The target was the large ribosomal subunit protein uL22 from Fokinia.

Target sequence: MQNKIAVAKSAPIKTSAFKASLVLSLVRGLDVHAALLQLQFSRKKIAYDVHKLVRSAIANAEHNCNMDVDRLYISKILVNHAFYLKRFMPRAKGRANRIMKPFSRICLELSERQI

Starting nanobody, numbered sequentially along its chain: QVQLQESGGGLEQAGDSLRLSCAASGLSASRYSSGWFRQAPGKEREFVAYISASSGRTYYTNSVKGRFTISRDNAKNTVYLQMNSLKPEDTAVYYCARKRPGSYIIYEEYYDYWGQGTQVTVSS

Co-folded model of the target and the binder:
């Protein structure tokens, strides 16, 4: 029997996929309440973005899927590279700076635990 | 009419234990989840613990994890907070609250019913 799932995808976030993956590992598989508590007390900047994404997924689960929030857990959470923002310094004698700022996308799925 | 009544507060020394109770009337024990909050002098009220009516799962703020235990007795429609290894930082007015499922557990605005509060004071 397939369980219902609720999905949320983020806009691009200014972070590398590697840095994001470290925060995602902290919440993968947790009940949504435990995940939100973990993210609220994290000092990592990206934890705010992941917290917003989890809240969006909970709203989707409630509104569209009529799921019980007290039984929701993060069954899947993935991060992928989105793009780089290229920055070039104006011409400066003796210096050429290329700045590559990575952006990543996060996708998560919520499922209900079976009784 | 919904009524929540906390009891069990008092003055304790650091390291001691205390058990708070919150009896409810006018509410379905099976349809309302329970939370405990506390408010220290000069601070905002903060989340302490939650127990789900549907799953029985429990959740705690980090500062009390491992020391406090929330539990319930559905026959008595009563929720308990067992507070072990008390610290002076635990000094606060403790409130019990009830909410329906489907929203955040840490934000007080999502709780529908509140008790009057019971004072817990922990001296060093």
């Amino acid at each position: 029997m397939q369980n219902k799932i609720a999905v949320a995808k983020s806009a691009p976030i200014k972070t590398s996929a590697f840095k994001a993956s470290l925060v995602l590992s902290l919440v993968r598989g947790l009940d949504v309440h435990a995940a939100l508590l973990q993210l609220q007390f994290s000092r990592k900047k990206i934890a705010y973005d992941v917290h917003k994404l989890v809240r969006s997924a909970i709203a989707n689960a409630e509104h569209n899927c009529n799921m019980d929030v007290d039984r929701l857990y993060i069954s899947k959470i993935l991060v992928n590279h989105a793009f780089y923002l290229k920055r070039f310094m104006p011409r400066a004698k003796g210096r050429a700076n290329r700045i590559m700022k990575p952006f990543s996308r996060i996708c998560l799925e919520l499922s209900e635990r079976q009784i | 009419q919904v009524q929540l009544q906390e009891s069990g507060g008092g003055l304790e020394q650091a390291g001691d234990s205390l058990r708070l109770s919150c009896a409810a009337s006018g509410l379905s024990a099976s349809r309302y989840s329970s939370g405990w909050f506390r408010q220290a002098p000069g601070k905002e009220r903060e989340f302490v613990a939650y127990i789900s009516a549907s799953s029985g799962r429990t959740y705690y703020t980090n500062s009390v994890k491992g020391r406090f235990t929330i539990s319930r007795d559905n026959a008595k429609n009563t929720v308990y907070l067992q507070m072990n290894s008390l610290k002076p930082e635990d000094t606060a007015v403790y409130y019990c609250a009830r909410k329906r499922p489907g929203s955040y557990i840490i934000y007080e605005e999502y709780y529908d019913y509140w008790g009057q509060g019971t004072q817990v004071t922990v001296s060093s």

All structures and outcomes below reflect how a structure prediction model saw the interface, and none was measured in a laboratory.

The first candidate combined the CDR3 mutations P101D, I105F and I106F, and it ranked far lower than the starting design, which remained the template. No reliable binding pose emerged. The binder's Pro101 had lain near target Asp68 and Asp70, which may have repelled an aspartate. The isoleucines had rested against target His33, Leu37 and Gln40, where rigid rings may have fitted poorly.

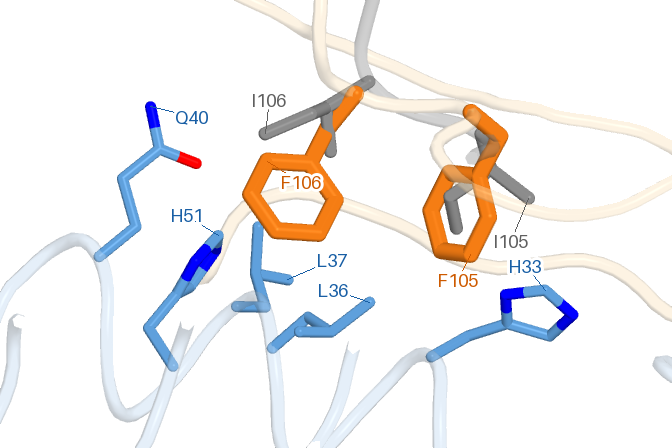
I106F and I105F, with old side chains in gray, new ones in orange and target residues, including His33, Leu37 and Gln40, in blue. These views use one predicted model apiece and draw its polar contacts as dashes; some don't hold up in repeat predictions, and the text doesn't count them.

S103R, Y104F and I105N, also in CDR3, were together predicted to be severely damaging. The model could not place this candidate with confidence. Y104F removed the hydroxyl from a ring that had leaned on target Arg55, I105N made a nonpolar contact with His33 polar, and S103R enlarged a peripheral residue. Their effects could not be separated.

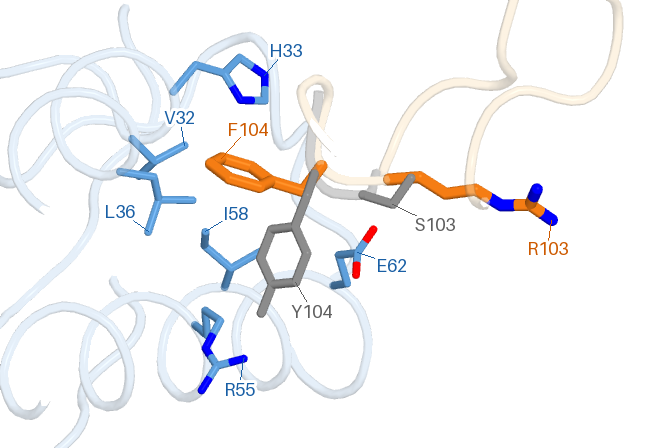
Y104F and S103R, laid onto the template's pose, near target His33, Arg55 and Glu62.

Pairing Y59H in CDR2 with P101D also ranked far lower. The binder's Tyr59 had hydrogen-bonded to target Asp31 and covered His33 and Ala34, a span that the shorter histidine might not match. With no dependable pose, repulsion between Asp101 and the target's aspartates was an equally plausible cause.

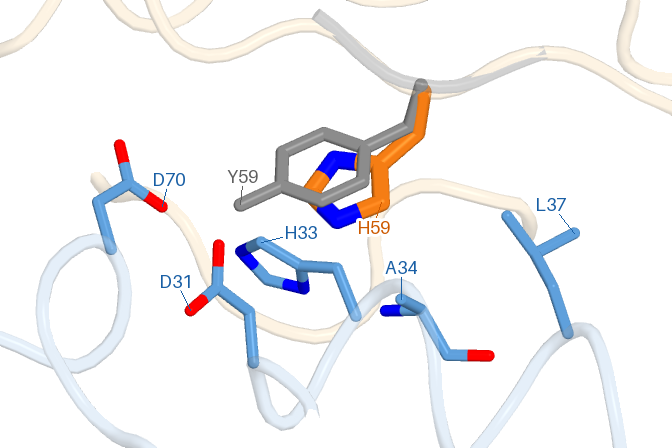
Y59H, laid onto the template's pose, near target Asp31, His33 and Ala34.

A candidate with S54L and R57Y in CDR2 and G102P in CDR3 fell far below the template. Its pose was unresolved, but leucine could not reproduce the hydrogen bond from Ser54 to target Asp68, nor tyrosine the salt bridge from Arg57 to target Asp31. Proline may also have restricted the bending of CDR3.

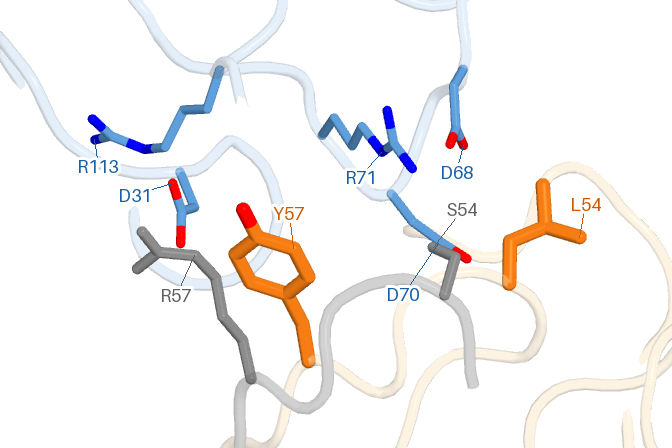
R57Y and S54L near target Asp31, Asp68 and Arg113.

The combination of P101S, S103R and Y104I was predicted to be advantageous and became the template. Ser101 formed a hydrogen bond to target Asp70, which proline had only grazed. Ile104 kept the contact with target Arg55 and added Leu36 and Ile58, suggesting that a branched aliphatic side chain suited this nonpolar helical surface. Arg103 remained peripheral. Elsewhere, the binder's Tyr107 settled against Arg55, while Ile106 lost target Gln40.

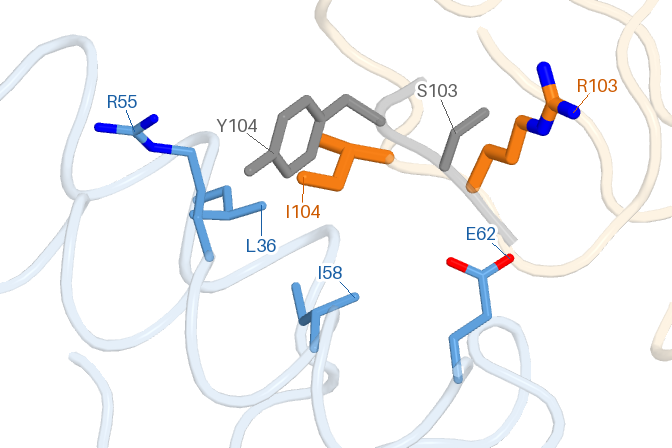
Y104I and S103R with target Leu36, Arg55, Ile58 and Glu62.

With I104Y, I106L and Y107G, the next candidate ranked lower. Tyr104 gained a hydrogen bond to target His51 but lost Ile58, while Leu106 reached Gln40 as well as Leu37. Glycine at 107 gave up both the hydrogen bond and the packing that tyrosine had made with target Arg55. These losses apparently outweighed the gains.

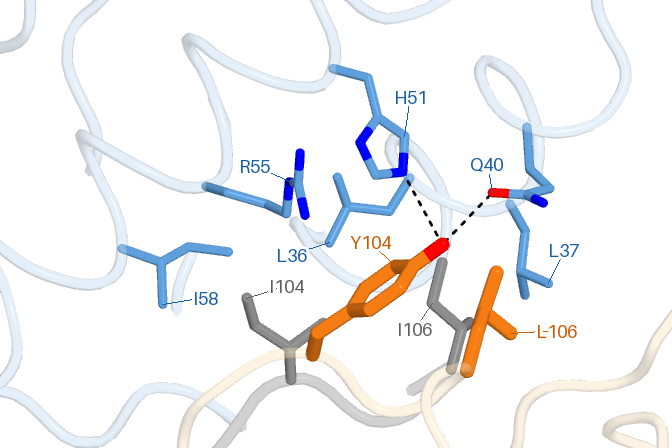
I104Y and I106L with target Leu37, Gln40, His51 and Ile58.

A53N in CDR2, with I105Y and I106V in CDR3, was predicted to be very harmful. No credible pose was found. The binder's Ala53 had scarcely met target Asp70, so the likelier explanations were a bulky ring crowding target His33 or a shortened side chain falling away from Leu37, although neither was isolated.

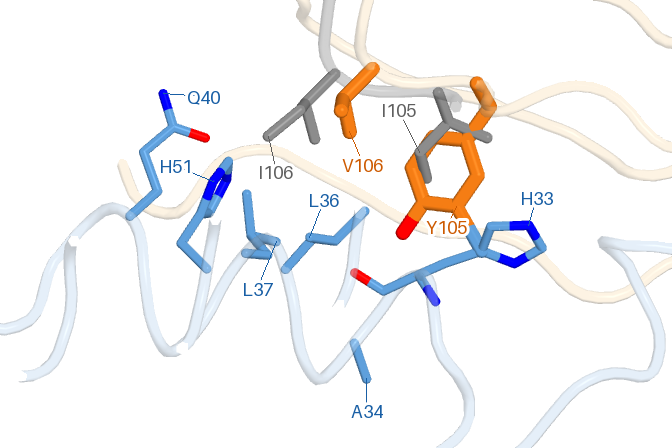
I106V and I105Y near target His33, Leu36 and Leu37.

I105A with I106L was predicted to be harmless, ranking about level with the template, which was kept. Ala105 still lay against target His33 and added a backbone hydrogen bond to it, perhaps because the smaller residue allowed a closer approach. Leu106 extended from target Leu37 to His33 and Leu36. The loss of the bond between binder Ser101 and target Asp70 may have offset these gains.

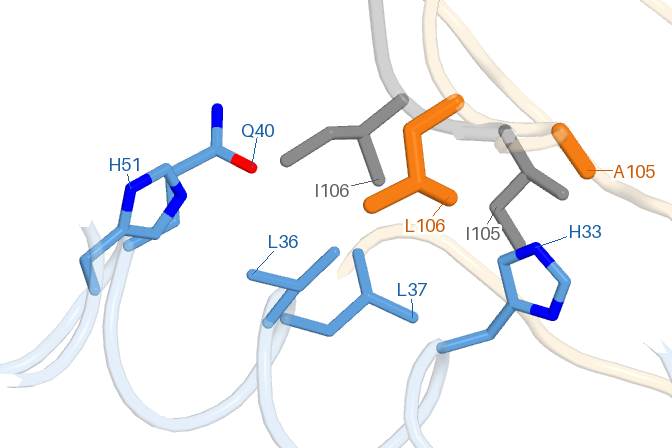
I106L and I105A with target His33, Leu36 and Leu37.

The CDR3 pair G102R and I105G ranked higher and was carried forward. Arg102 hydrogen-bonded to the backbone of target Asn66, in an acidic neighborhood that plausibly welcomed its charge. Gly105 traded side-chain packing for a backbone hydrogen bond to target His33, echoing the alanine result. The binder's Tyr50 also moved against His33, and Ile104 picked up Val32 and His33 while leaving Arg55. Ser101 again lost its bond to Asp70.

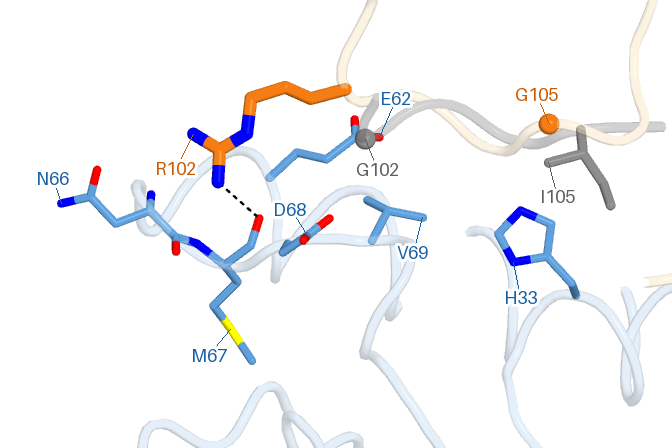
G102R and I105G with target His33, Glu62, Asn66 and Asp68.

R102G, I104Y and I106L together produced a candidate that ranked far lower. Restoring glycine removed the bond to target Asn66 and left only glancing contacts there. Tyr104 exchanged target Val32 for Ile58, Leu106 touched His33 in place of Leu36, and the binder's Tyr107 lost a hydrogen bond to target His51. Because the nonpolar contacts were mostly rearranged, the lost polar ones offered the simpler explanation.

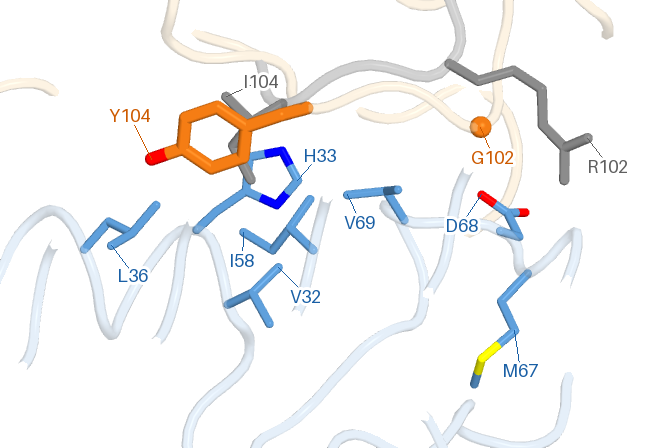
I104Y and R102G with target Val32, Leu36, Ile58 and Asp68.

Three CDR2 mutations, S52G, S55N and R57Y, were predicted to be strongly damaging. The model settled on no pose. Glycine lacked the hydroxyl through which Ser52 had bonded to target Asp70, and tyrosine again removed the charge paired with Asp31. Any relief from ending the like-charge approach of binder Arg57 to target Arg113 was evidently insufficient.

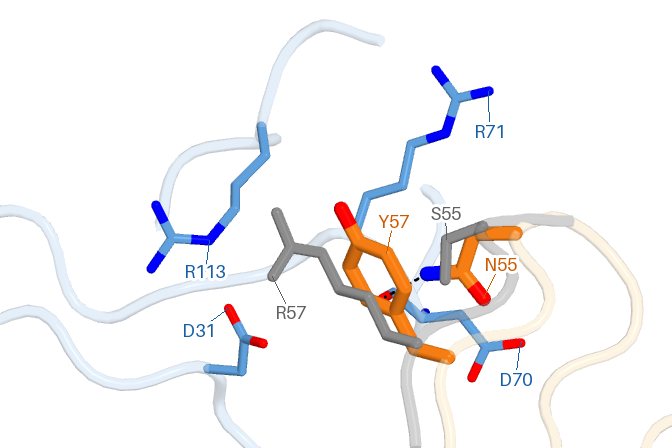
R57Y and S55N near target Asp31, Asp70, Arg71 and Arg113.

The candidate carrying S54T, I104F and Y107R likewise ranked far lower. Without a trustworthy pose, the causes could only be inferred. Arg107 would have put a positive charge beside target Arg55, where tyrosine had packed. Phenylalanine may have fitted poorly among target Val32, His33, Leu36 and Val69, whereas Thr54 at least retained a hydroxyl for Asp68.

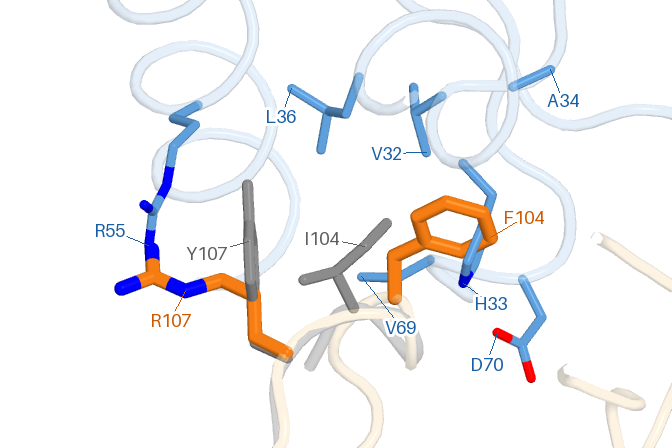
I104F and Y107R, laid onto the template's pose, near target Val32, Leu36, Arg55 and Val69.

Y50F, S55N and I104T were jointly predicted to be very harmful. Phe50 stayed against target His33 but, lacking a hydroxyl, lost its hold on Asp70. The smaller, polar Thr104 hydrogen-bonded to His33 and kept Leu36 but left Val32 and Val69, and the backbone bond from binder Gly105 to His33 disappeared. A new bond from Asn55 to the backbone of target Asp70, and packing of Arg103 on target Glu62, did not compensate.

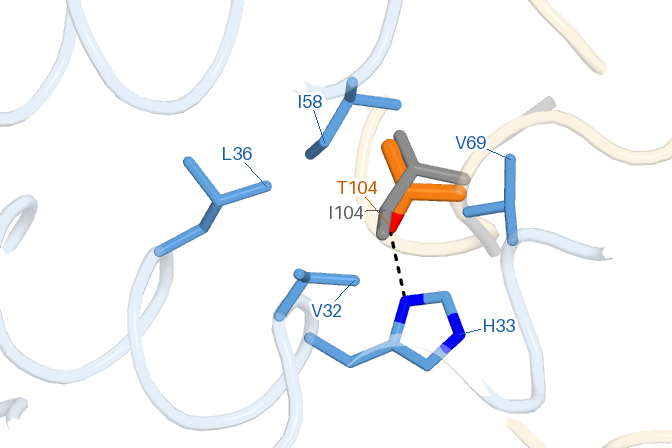
I104T with target Val32, His33, Leu36 and Val69.

S33T in CDR1, with R102K and G105D in CDR3, ranked far below the template. The pose was too uncertain to read. Aspartate put a charged side chain where binder Gly105 had approached target His33 closely, and lysine may not have reproduced arginine's bond to the Asn66 backbone. The binder's Ser33 had made only a marginal contact with target Asp70.

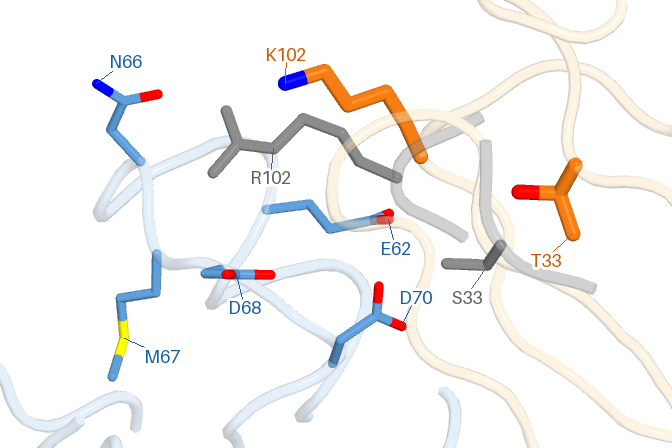
R102K and S33T near target Asn66, Asp68 and Asp70.

S55T, G105A and I106L were predicted to be helpful, and this candidate became the template. Thr55, with its extra methyl group, rested against target Asp70 and Arg71. Ala105 kept the backbone bond to target His33 and added packing, while Leu106 covered His33, Leu36 and Leu37. The binder's Arg102 lay against Asp68 and formed a backbone-to-backbone bond with Val69, and Arg103 met Glu62. In exchange, Tyr50 left His33, and Ile104 left Val32 and Val69. Ala105 and Leu106 had earlier been neutral as a pair, so the advantage may have depended on Thr55 or Arg102.

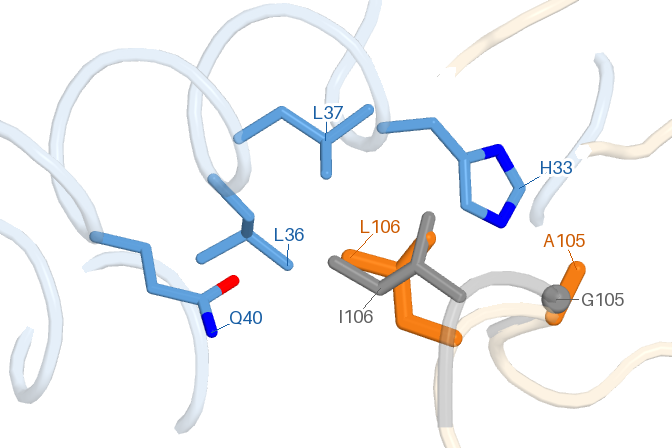
I106L and G105A with target His33, Leu36 and Leu37.

A candidate combining Y59R, R103K and Y107N ranked far lower and was not adopted. It yielded no convincing pose. It removed binder rings at both ends of the site: Tyr59 had engaged target Asp31, His33 and Ala34, and Tyr107 had bonded to and lain against Arg55. Arginine and asparagine could offer hydrogen bonds, but probably not the same broad surfaces. R103K also altered the contact with target Glu62.

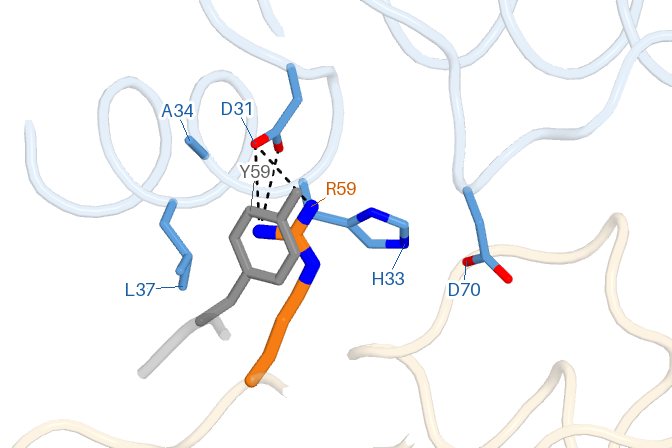
Y59R near target Asp31, His33 and Ala34.

The best design carried S55T, P101S, G102R, S103R, Y104I, I105A and I106L. It ranked far higher than the starting nanobody, although its predicted interface was only moderately confident.

Final sequence: QVQLQESGGGLEQAGDSLRLSCAASGLSASRYSSGWFRQAPGKEREFVAYISASTGRTYYTNSVKGRFTISRDNAKNTVYLQMNSLKPEDTAVYYCARKRSRRIALYEEYYDYWGQGTQVTVSS

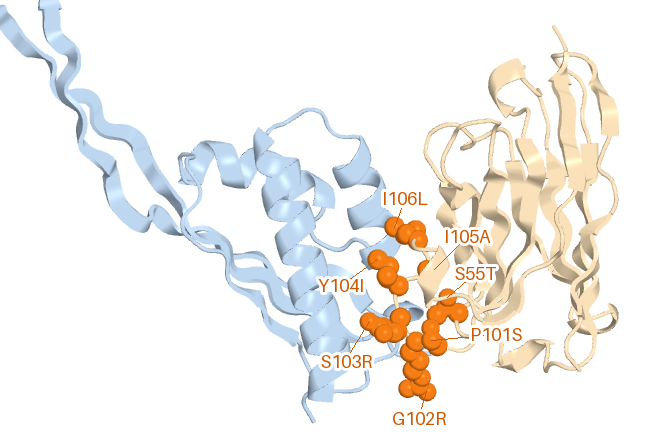
The final complex, with the target in pale blue, the binder in pale orange and side chains that differ from the start as orange spheres.

Overall, the predictions favored a binder that met the target's acidic patch with hydroxyls and positive charges. In CDR2, Tyr50 and Ser52 bonded to target Asp70, Ser54 to Asp68, and Arg57 and Tyr59 to Asp31, while Thr55 rested on Asp70 and Arg71. In CDR3, Arg102 and Arg103 lay against target Asp68 and Glu62.

On the helical surface around target His33, Leu36 and Leu37, the predictions favored isoleucine at binder position 104, a small alanine or glycine at 105 whose backbone could reach His33, and leucine or isoleucine at 106. Tyr107 engaged target Arg55, and framework Phe47 and Asn62 extended the interface to target Leu37 and Phe41.

The predictions disfavored candidates with aspartate at binder position 101 or 105, aromatic rings introduced at 104 to 106, or replacements of Tyr50, Ser52, Ser54, Arg57, Tyr59, Arg102 or Tyr107. Because every candidate combined mutations, these preferences applied more firmly to the combinations than to any single residue.